Serial Mutation of a Nanobody Paratope against Holo-[Acyl-Carrier-Protein] Synthase

A single lysine stood out in the site studied here, a helical surface otherwise lined with glutamates, leucines, a valine and a histidine. The surface belongs to holo-[acyl-carrier-protein] synthase from Eubacteriales, the enzyme that attaches the phosphopantetheine arm to acyl carrier protein. The binder was a nanobody. All structures and outcomes below were computed by a prediction model, and none has been tested at the bench.

Target sequence: MITGIGVDLVEIDRVVRACEKEAFVLRCFTEAELELVHADKKKAADNFAVKEAVAKVLGTGFRGFGPKDIEVLRDGQGKPFVKLYGRAQELAKAQGITAIHISISNTKEFANAFAVGEAEASERMEAKSYERVEDEASEKLEDKCSKKLEDNCSEKLEDKSSEKMEDKSS

Starting nanobody sequence: DVQLVESGGGLVQPGGSLRLSCAASESPLSKYVIAWYRQGPGEQRELVAVILKSGGTLYADSVKGRFTISRDNAKNMVYLLMSNLRPEDTAVYYCNRYNSGPWGQGTQVTVSS

Backbone model:
């Protein structure tokens, strides 16, 4: 069952300029992501778009968790996937999400990310044995999809309706 | 688990320089993203500098242009060269894996006239 869909479109140049501030990079990206972003600043825009899209799947935006709680990685074939940590992981569990599917498509100017949250269907023949297997599979999928990041690095928090919070952190 | 030992702290005058060292005895530091942190009197511990496995570096805004993090894989060492030191740089300095604990004892840096 699809629990939610998230789409986000970010200007690549805006994210690349934000990454000139090393504090932004360090707030947004995990250890594994730092290597990727350092090698290619366009990857920062891709990962940021994915974090935004996944936050929309969770239905809250970045409320109670940051962009590091949504880690965006590449597998051996270069395909993007996510891991959730902290409160983002807790929100996914609370919604019964067992997988998050990601796609990235870019133009020269924009990074576009699409995310789909999936929950296992509720139809069960036998609750005890299939639910135990589902719970174990859910934990496996969640471990695969779970990582950590913060969204205090968004341009909106920098400039707009969150100025009060930004003033406190400076 | 990586055990890291900080050294090289001391008393220095404003405008002075100091080089901190981060040594590991059991694991190659080249396999890790290493960071320097500091904690001033009554303050929260803050990130100062990061060195990536690839050799890329990142700095907090407050130290950018004055501090240099580097790595010597042959000696299994990470360094923090601090230049043009200011009184606000006074802190205990720690090295660690980025986003990891536990913390070592640190090395005290005091910038005072």
């Amino acid at each position: 069952m699809i629990t939610g869909i998230g789409v986000d479109l970010v200007e690549i140049d805006r994210v690349v300029r934000a990454c000139e501030k090393e504090a932004f990079v360090l707030r947004c990206f995990t250890e594994a992501e730092l290597e990727l972003v350092h090698a290619d600043k366009k990857k920062a825009a891709d990962n940021f778009a994915v974090k935004e899209a996944v936050a929309k799947v969770l239905g809250t935006g970045f409320r109670g968790f940051g962009p590091k709680d949504i880690e965006v990685l590449r597998d051996g074939q270069g395909k993007p996937f996510v891991k959730l940590y902290g409160r983002a992981q807790e929100l996914a569990k609370a919604q019964g999400i067992t997988a998050i599917h990601i796609s990235i498509s870019n133009t020269k100017e924009f990074a576009n990310a699409f995310a789909v949250g999936e929950a296992e269907a509720s139809e069960r023949m036998e609750a005890k044995s299939y639910e135990r297997v589902e719970d174990e599979a859910s934990e496996k999928l969640e471990d695969k999809c779970s990582k950590k990041l913060e969204d205090n690095c968004s341009e909106k928090l920098e400039d707009k309706s969150s100025e009060k919070m930004e003033d406190k952190s400076s | 688990d990586v055990q890291l030992v900080e050294s090289g702290g001391g008393l220095v005058q404003p405008g002075g320089s100091l080089r901190l060292s981060c040594a590991a005895s059991e694991s190659p530091l080249s396999k890790y993203v290493i960071a320097w942190y500091r904690q001033g009197p009554g303050e929260q511990r803050e990130l100062v500098a990061v060195i990536l496995k690839s050799g890329g570096t990142l700095y907090a805004d407050s130290v950018k242009g004055r501090f240099t993090i580097s790595r010597d894989n042959a000696k299994n060492m990470v360094y923090l060269l601090m230049s043009n030191l200011r009184p606000e740089d006074t802190a205990v300095y720690y090295c660690n894996r980025y986003n990891s604990g536990p913390w070592g004892q640190g090395t005290q840096v005091t910038v005072s006239s």

Residues are numbered sequentially along each chain. The lysine is K68 of the target; its neighbors include E22, L26, E31, L34, E35 and H38. In the starting model, Y98 in CDR3 of the binder hydrogen-bonded to K68 and to the backbone of L26, while R97 paired with E31. L58 and L52 in CDR2 covered the leucines, S54 and the backbone of K53 hydrogen-bonded to E35, and framework residue K64 formed a salt bridge with E22. Each mutant below was built on the best design so far, which at first was this starting nanobody.

The first mutant carried L58Q. L58, in CDR2, had packed against E22, L26 and L34 of the target. For the binder in complex with the target, the L58Q variant was predicted to be an affinity-reducing change, so the starting design was kept. The model gave no dependable placement for Q58. A likely reason is that its polar amide suited the leucines less well than a hydrophobic side chain.

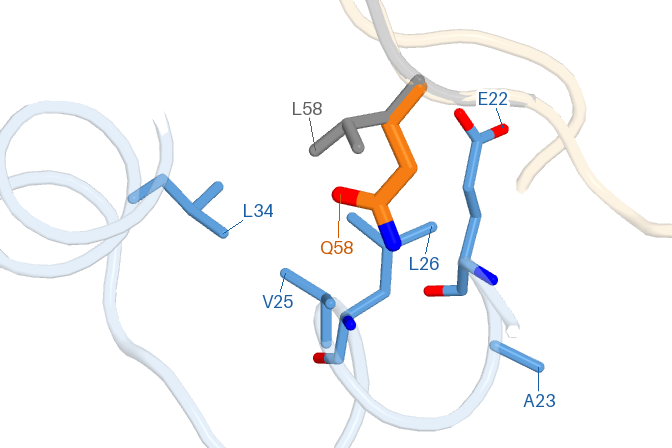
Close-up of L58Q, with the old side chain in gray, the new one in orange and target residues including E22, L26 and L34 in blue. In every panel, a dashed line is a polar contact in that particular model; the text follows the consensus of the predictions, so the two can differ.

The next mutant carried G56N, also in CDR2, where the glycine had made only slight contact with H38. Following G56N, predicted binding to the target was essentially unaltered, and the starting design stayed in place. N56 now packed against H38, and V50 and Y98 gained contacts with L26 and T30, but K53 and K64 lost their packing on E35 and E22. These gains and losses may have offset each other.

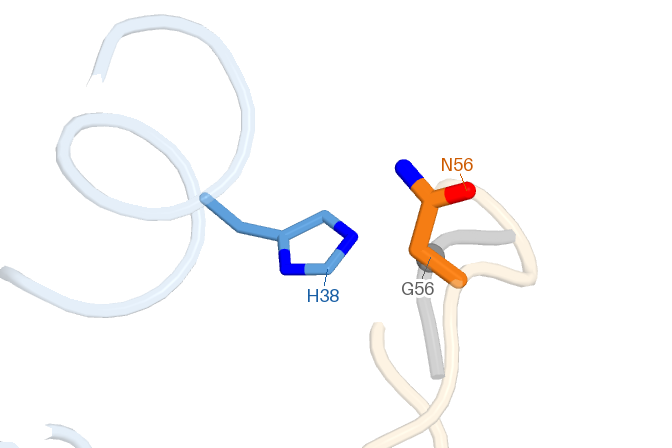
Close-up of G56N beside target residue H38.

Two mutations were then made together, Y59F in CDR2 and Y98L in CDR3. Y59 had hydrogen-bonded to E22 through its backbone, and Y98 had packed on L26, E31 and L34 besides its hydrogen bonds to L26 and K68. With Y59F and Y98L made, binding of this binder to the target would probably be improved, and the double mutant became the best design so far. F59 kept the backbone bond, whereas L98 only grazed E31 and L34. S54 gained a backbone hydrogen bond to E35, but the R97 salt bridge with E31 was lost. The contacts did not show which mutation helped.

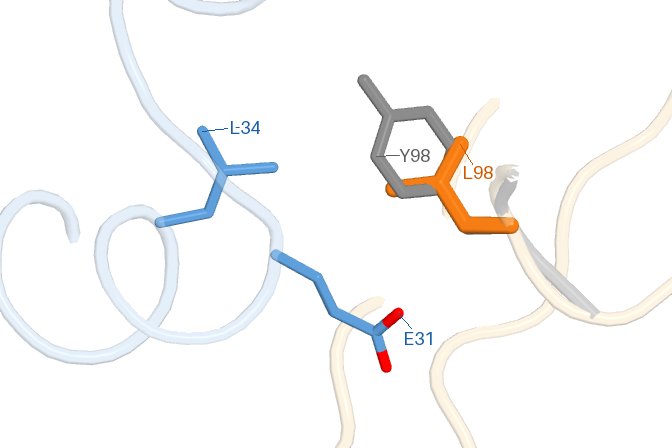
Close-up of Y98L with target residues E31 and L34.

Position 58 was revisited with L58F. In the current model, L58 packed on E22 and L26. For the L58F variant, binding to the target probably improved, and the mutation was carried forward. F58 reached E22, V25, L26 and L34 as the binder shifted in its pose. The larger aromatic ring probably covered more of the hydrophobic surface.

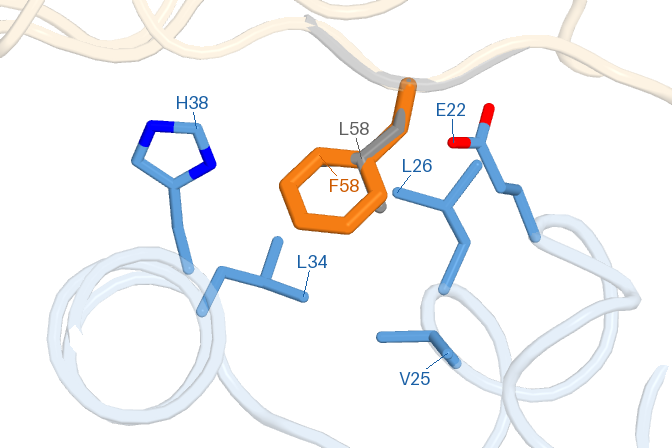
Close-up of L58F with target residues E22, V25, L26, L34 and H38.

L98Y then restored the original tyrosine in CDR3, replacing a leucine that packed on E31. The affinity annotation for L98Y was a predicted one: no departure from the best design so far, which therefore kept L98. Y98 packed on E31 and L34, and K53 regained packing on E35, but L47 and V50 lost contact with L26 in a shifted pose. Here too, the changes may have cancelled out.

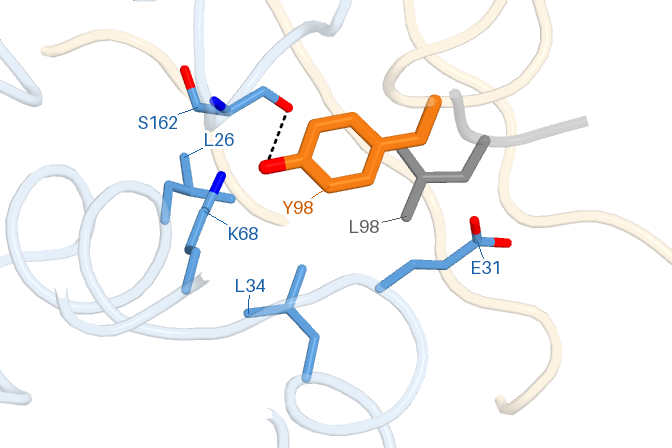
Close-up of L98Y with target residues L26, E31, L34, K68 and S162.

F58D replaced the phenylalanine that packed on E22, V25, L26 and L34. For the binder in complex with the target, the F58D variant was predicted to be a strongly affinity-reducing change, and F58 was retained. D58 had no reliable modelled position. A negative charge would be expected to fit poorly beside E22 and the hydrophobic residues.

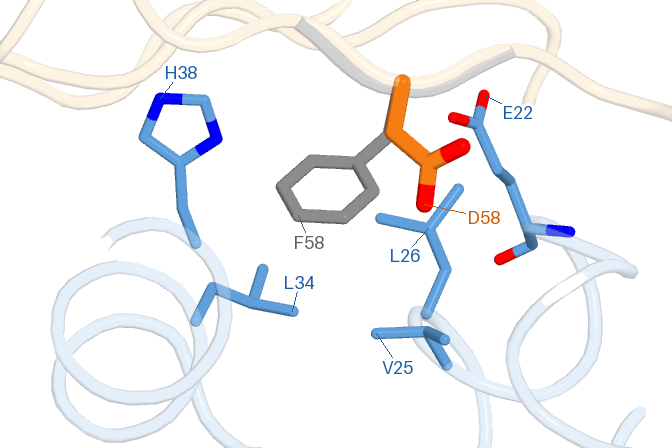
Close-up of F58D with target residues E22, V25, L26, L34 and H38.

The following mutant paired L52F in CDR2 with G101I in CDR3. L52 had packed on L34, E35 and H38, while G101 had no steady contact with the target. Following L52F and G101I, predicted binding to the target was greatly reduced, and neither mutation was kept. Neither new side chain could be placed with confidence. The added bulk at both positions may have been hard to accommodate, but the two effects could not be separated.

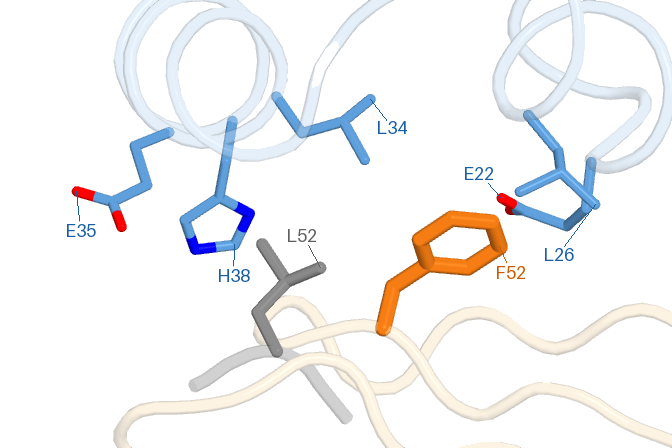
Close-up of L52F with target residues E22, L26, L34, E35 and H38.

S54R and G101L were also made as a pair. S54 had hydrogen-bonded to E35 through both its backbone and its side chain; G101 again had no steady contact. With S54R and G101L made, binding of this binder to the target would probably be badly compromised, so the best design so far was unchanged. R54 packed on E35 but made neither hydrogen bond, L101 touched nothing steadily, and the pose moved. Losing the serine's bonds may have contributed, although G101L remained a possible cause.

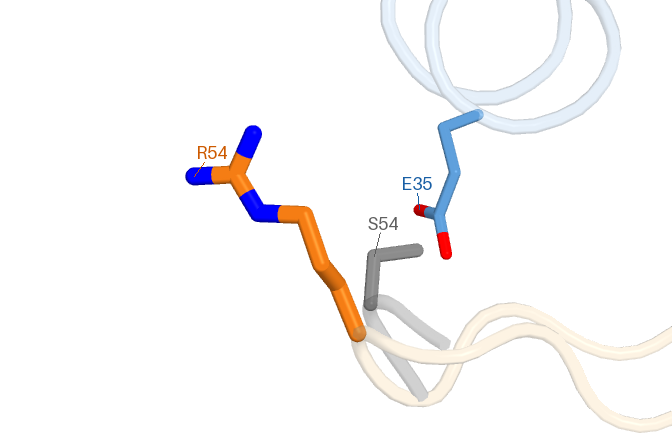
Close-up of S54R with target residue E35.

G56Y and F58Y placed two tyrosines in CDR2. G56 had only brushed H38, and F58 had packed on E22, V25, L26 and L34. For the G56Y and F58Y variant, predicted binding to the target probably deteriorated sharply, and both earlier residues stayed. Y56 packed on H38 and Y58 kept every contact of the phenylalanine, so the contacts did not explain the drop.

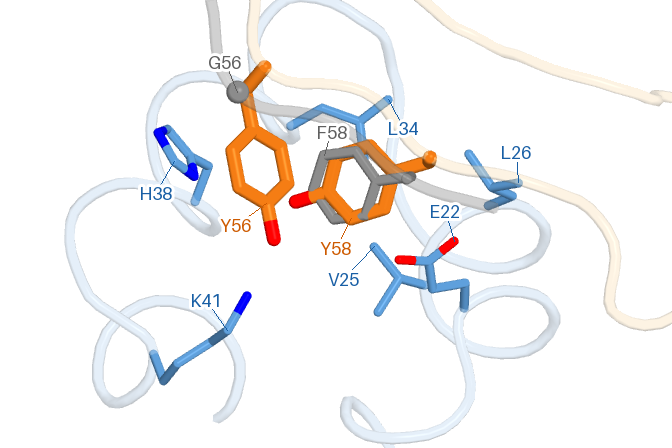
Close-up of G56Y and F58Y with target residues including E22, L26, L34 and H38.

F58Y was next combined with F59R. F58 held its hydrophobic contacts, and F59 hydrogen-bonded to E22 through its backbone. The affinity annotation for F58Y and F59R was a predicted decline from the best design so far, which kept both phenylalanines. Y58 lost contact with L34. R59 kept the backbone bond and added a salt bridge to E22, but K64 lost its own. One basic residue seemingly took over the other's partner, leaving little net gain in charge pairing.

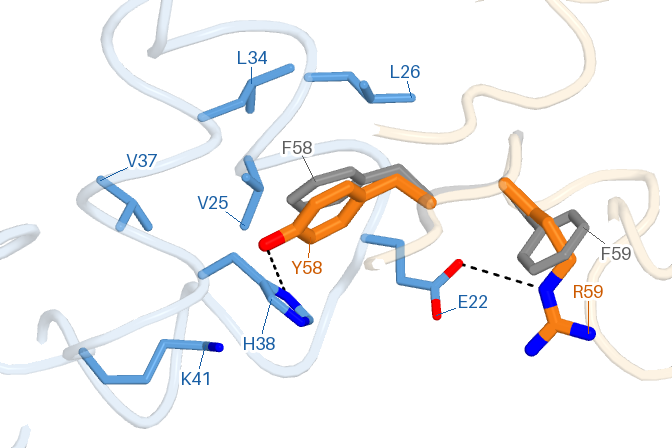
Close-up of F58Y and F59R with target residues including E22, V25, L26, L34 and H38.

G56S tested a small polar residue where the glycine had lain close to H38. For the binder in complex with the target, the G56S variant was predicted to be a strongly affinity-reducing change, and G56 remained. S56 was not placed confidently, and nothing in the contacts accounted for so large an effect.

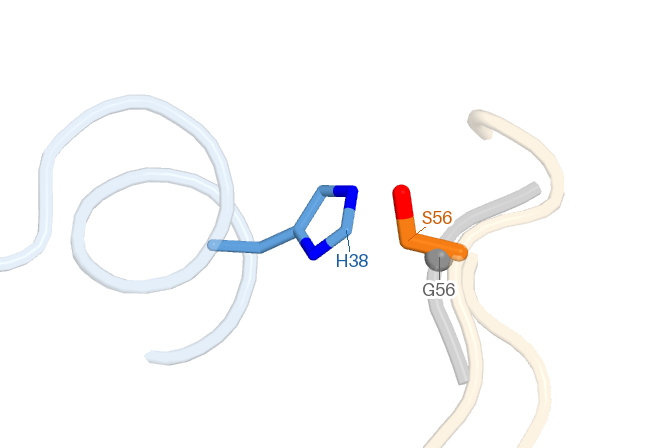
Close-up of G56S beside target residue H38.

S54P was paired with T57K, both in CDR2. S54 carried the two hydrogen bonds to E35, and T57 lay at the margin of E22 and H38. Following S54P and T57K, predicted binding to the target was greatly reduced, and the mutant was set aside. Neither new residue had a trustworthy position. Proline lacks serine's hydroxyl, which may have mattered, but the share due to T57K is unknown.

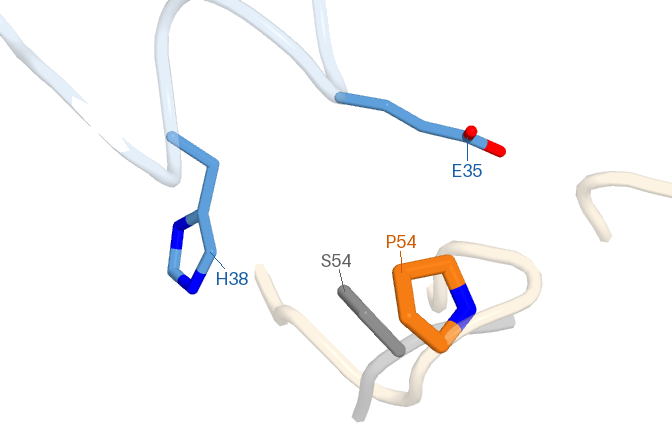
Close-up of S54P with target residues E35 and H38.

V33I in CDR1 and L52V in CDR2 came together. V33 had packed on E31, and L52 on L34, E35 and H38. With V33I and L52V made, binding of this binder to the target would probably be severely compromised, so V33 and L52 were kept. The model was unsure of both replacements. Valine's smaller side chain may have covered less of the surface than leucine's, though V33I could equally have been responsible.

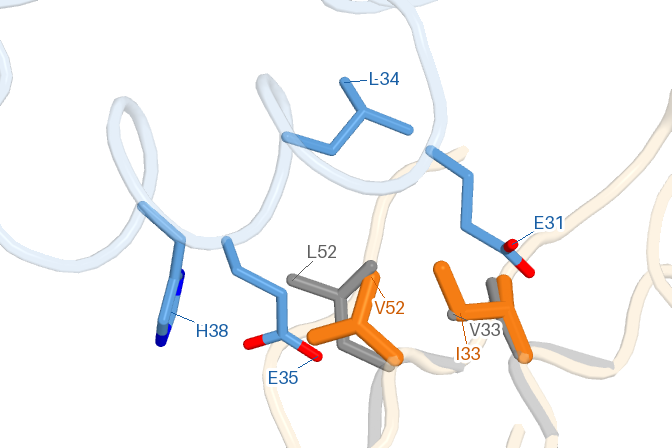
Close-up of V33I and L52V with target residues E31, L34, E35 and H38.

V50L and T57I altered two further CDR2 positions. V50 had packed on L26, and T57 had made marginal contact with E22 and H38. For the V50L and T57I variant, predicted binding to the target probably deteriorated sharply, and the design was not updated. L50 still packed on L26, while I57 lay only near E22 in a shifted pose. These small changes did not explain the size of the loss.

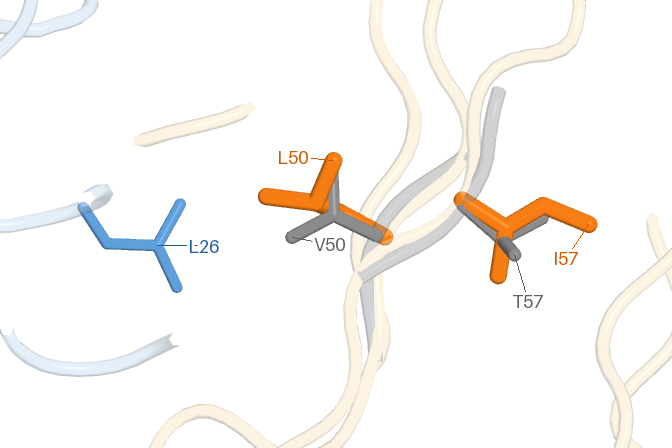
Close-up of V50L and T57I with target residue L26.

L98Y returned in combination with N99E in CDR3. L98 had packed on E31, and N99 had come only marginally near K68. The affinity annotation for L98Y and N99E was a predicted improvement over the best design so far, and the pair was adopted. Y98 packed on L26, E31 and L34, and E99 formed a salt bridge with K68. Because L98Y alone had made no predicted difference, the opposite charge at position 99 probably supplied the gain, at least alongside Y98.

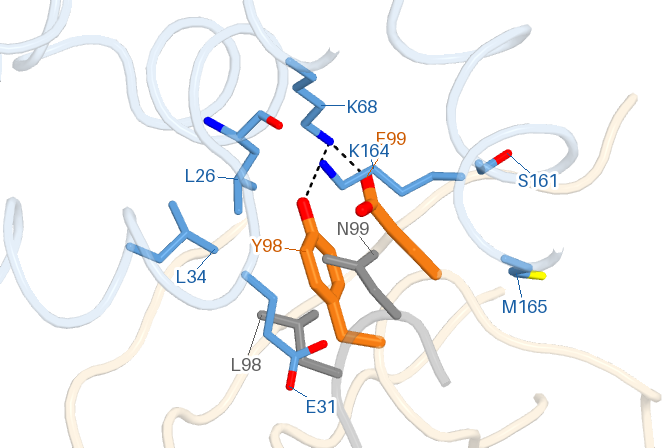
Close-up of L98Y and N99E with target residues including L26, E31, L34 and K68.

E99G removed the side chain that bridged to K68. For the binder in complex with the target, the E99G variant was predicted to be an affinity-reducing change, and E99 was retained. G99 had no steady contact with the target, and the pose shifted. Loss of the charge pair is the likely reason.

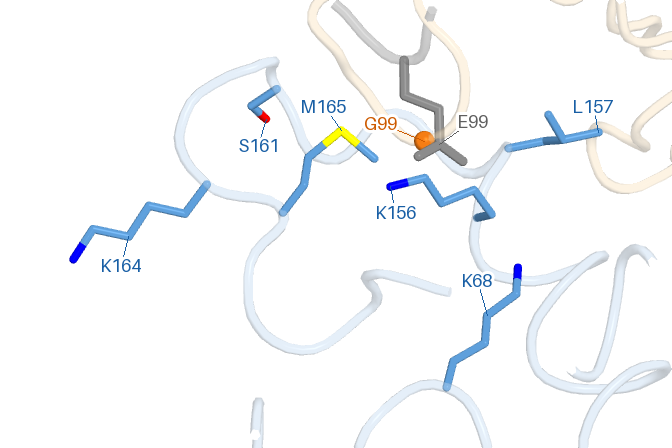
Close-up of E99G with target residues including K68, S161 and K164.

The overall best was therefore the nanobody carrying L58F, Y59F and N99E, with the original Y98 restored. It was predicted to bind far better than the starting design, and its modelled interface was held with moderate confidence.

Final nanobody sequence: DVQLVESGGGLVQPGGSLRLSCAASESPLSKYVIAWYRQGPGEQRELVAVILKSGGTFFADSVKGRFTISRDNAKNMVYLLMSNLRPEDTAVYYCNRYESGPWGQGTQVTVSS

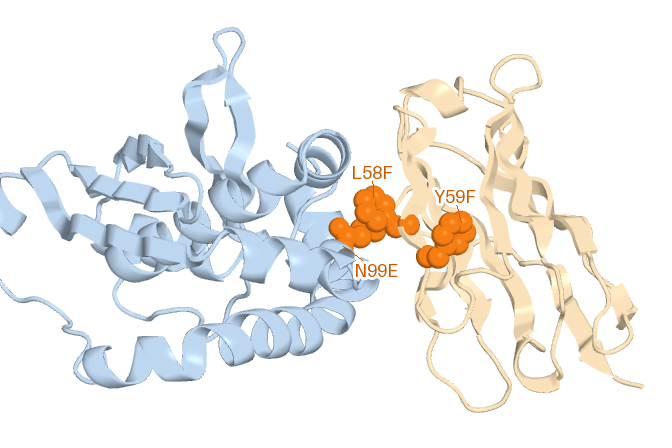
The whole final complex, with the target in pale blue, the binder in pale orange and the side chains that differ from the start as orange spheres.

For this target, the predictions favor a large hydrophobic side chain at position 58, where F58 covered V25, L26 and L34 beside E22. Phenylalanine was predicted to beat leucine there, glutamine and aspartate fared worse, and tyrosine appeared only in losing pairs. At position 99 they favor an acidic residue facing K68, the site's lone lysine. Y98 supplied packing on L26, E31 and L34, though exchanging it with leucine had no clear effect of its own.

L52 against L34, E35 and H38, S54 against E35, and V33 against E31 are best left alone, with some doubt because their replacements were tested only in pairs. F59 sat in the best design, but its own contribution was never isolated; K64 already answered E22. The predictions also advise against polar or acidic residues at position 58, and caution against serine at G56 and against casual changes at V50, T57 and G101, where losses were large but poorly explained. Extra contacts alone were no guarantee of better predicted binding.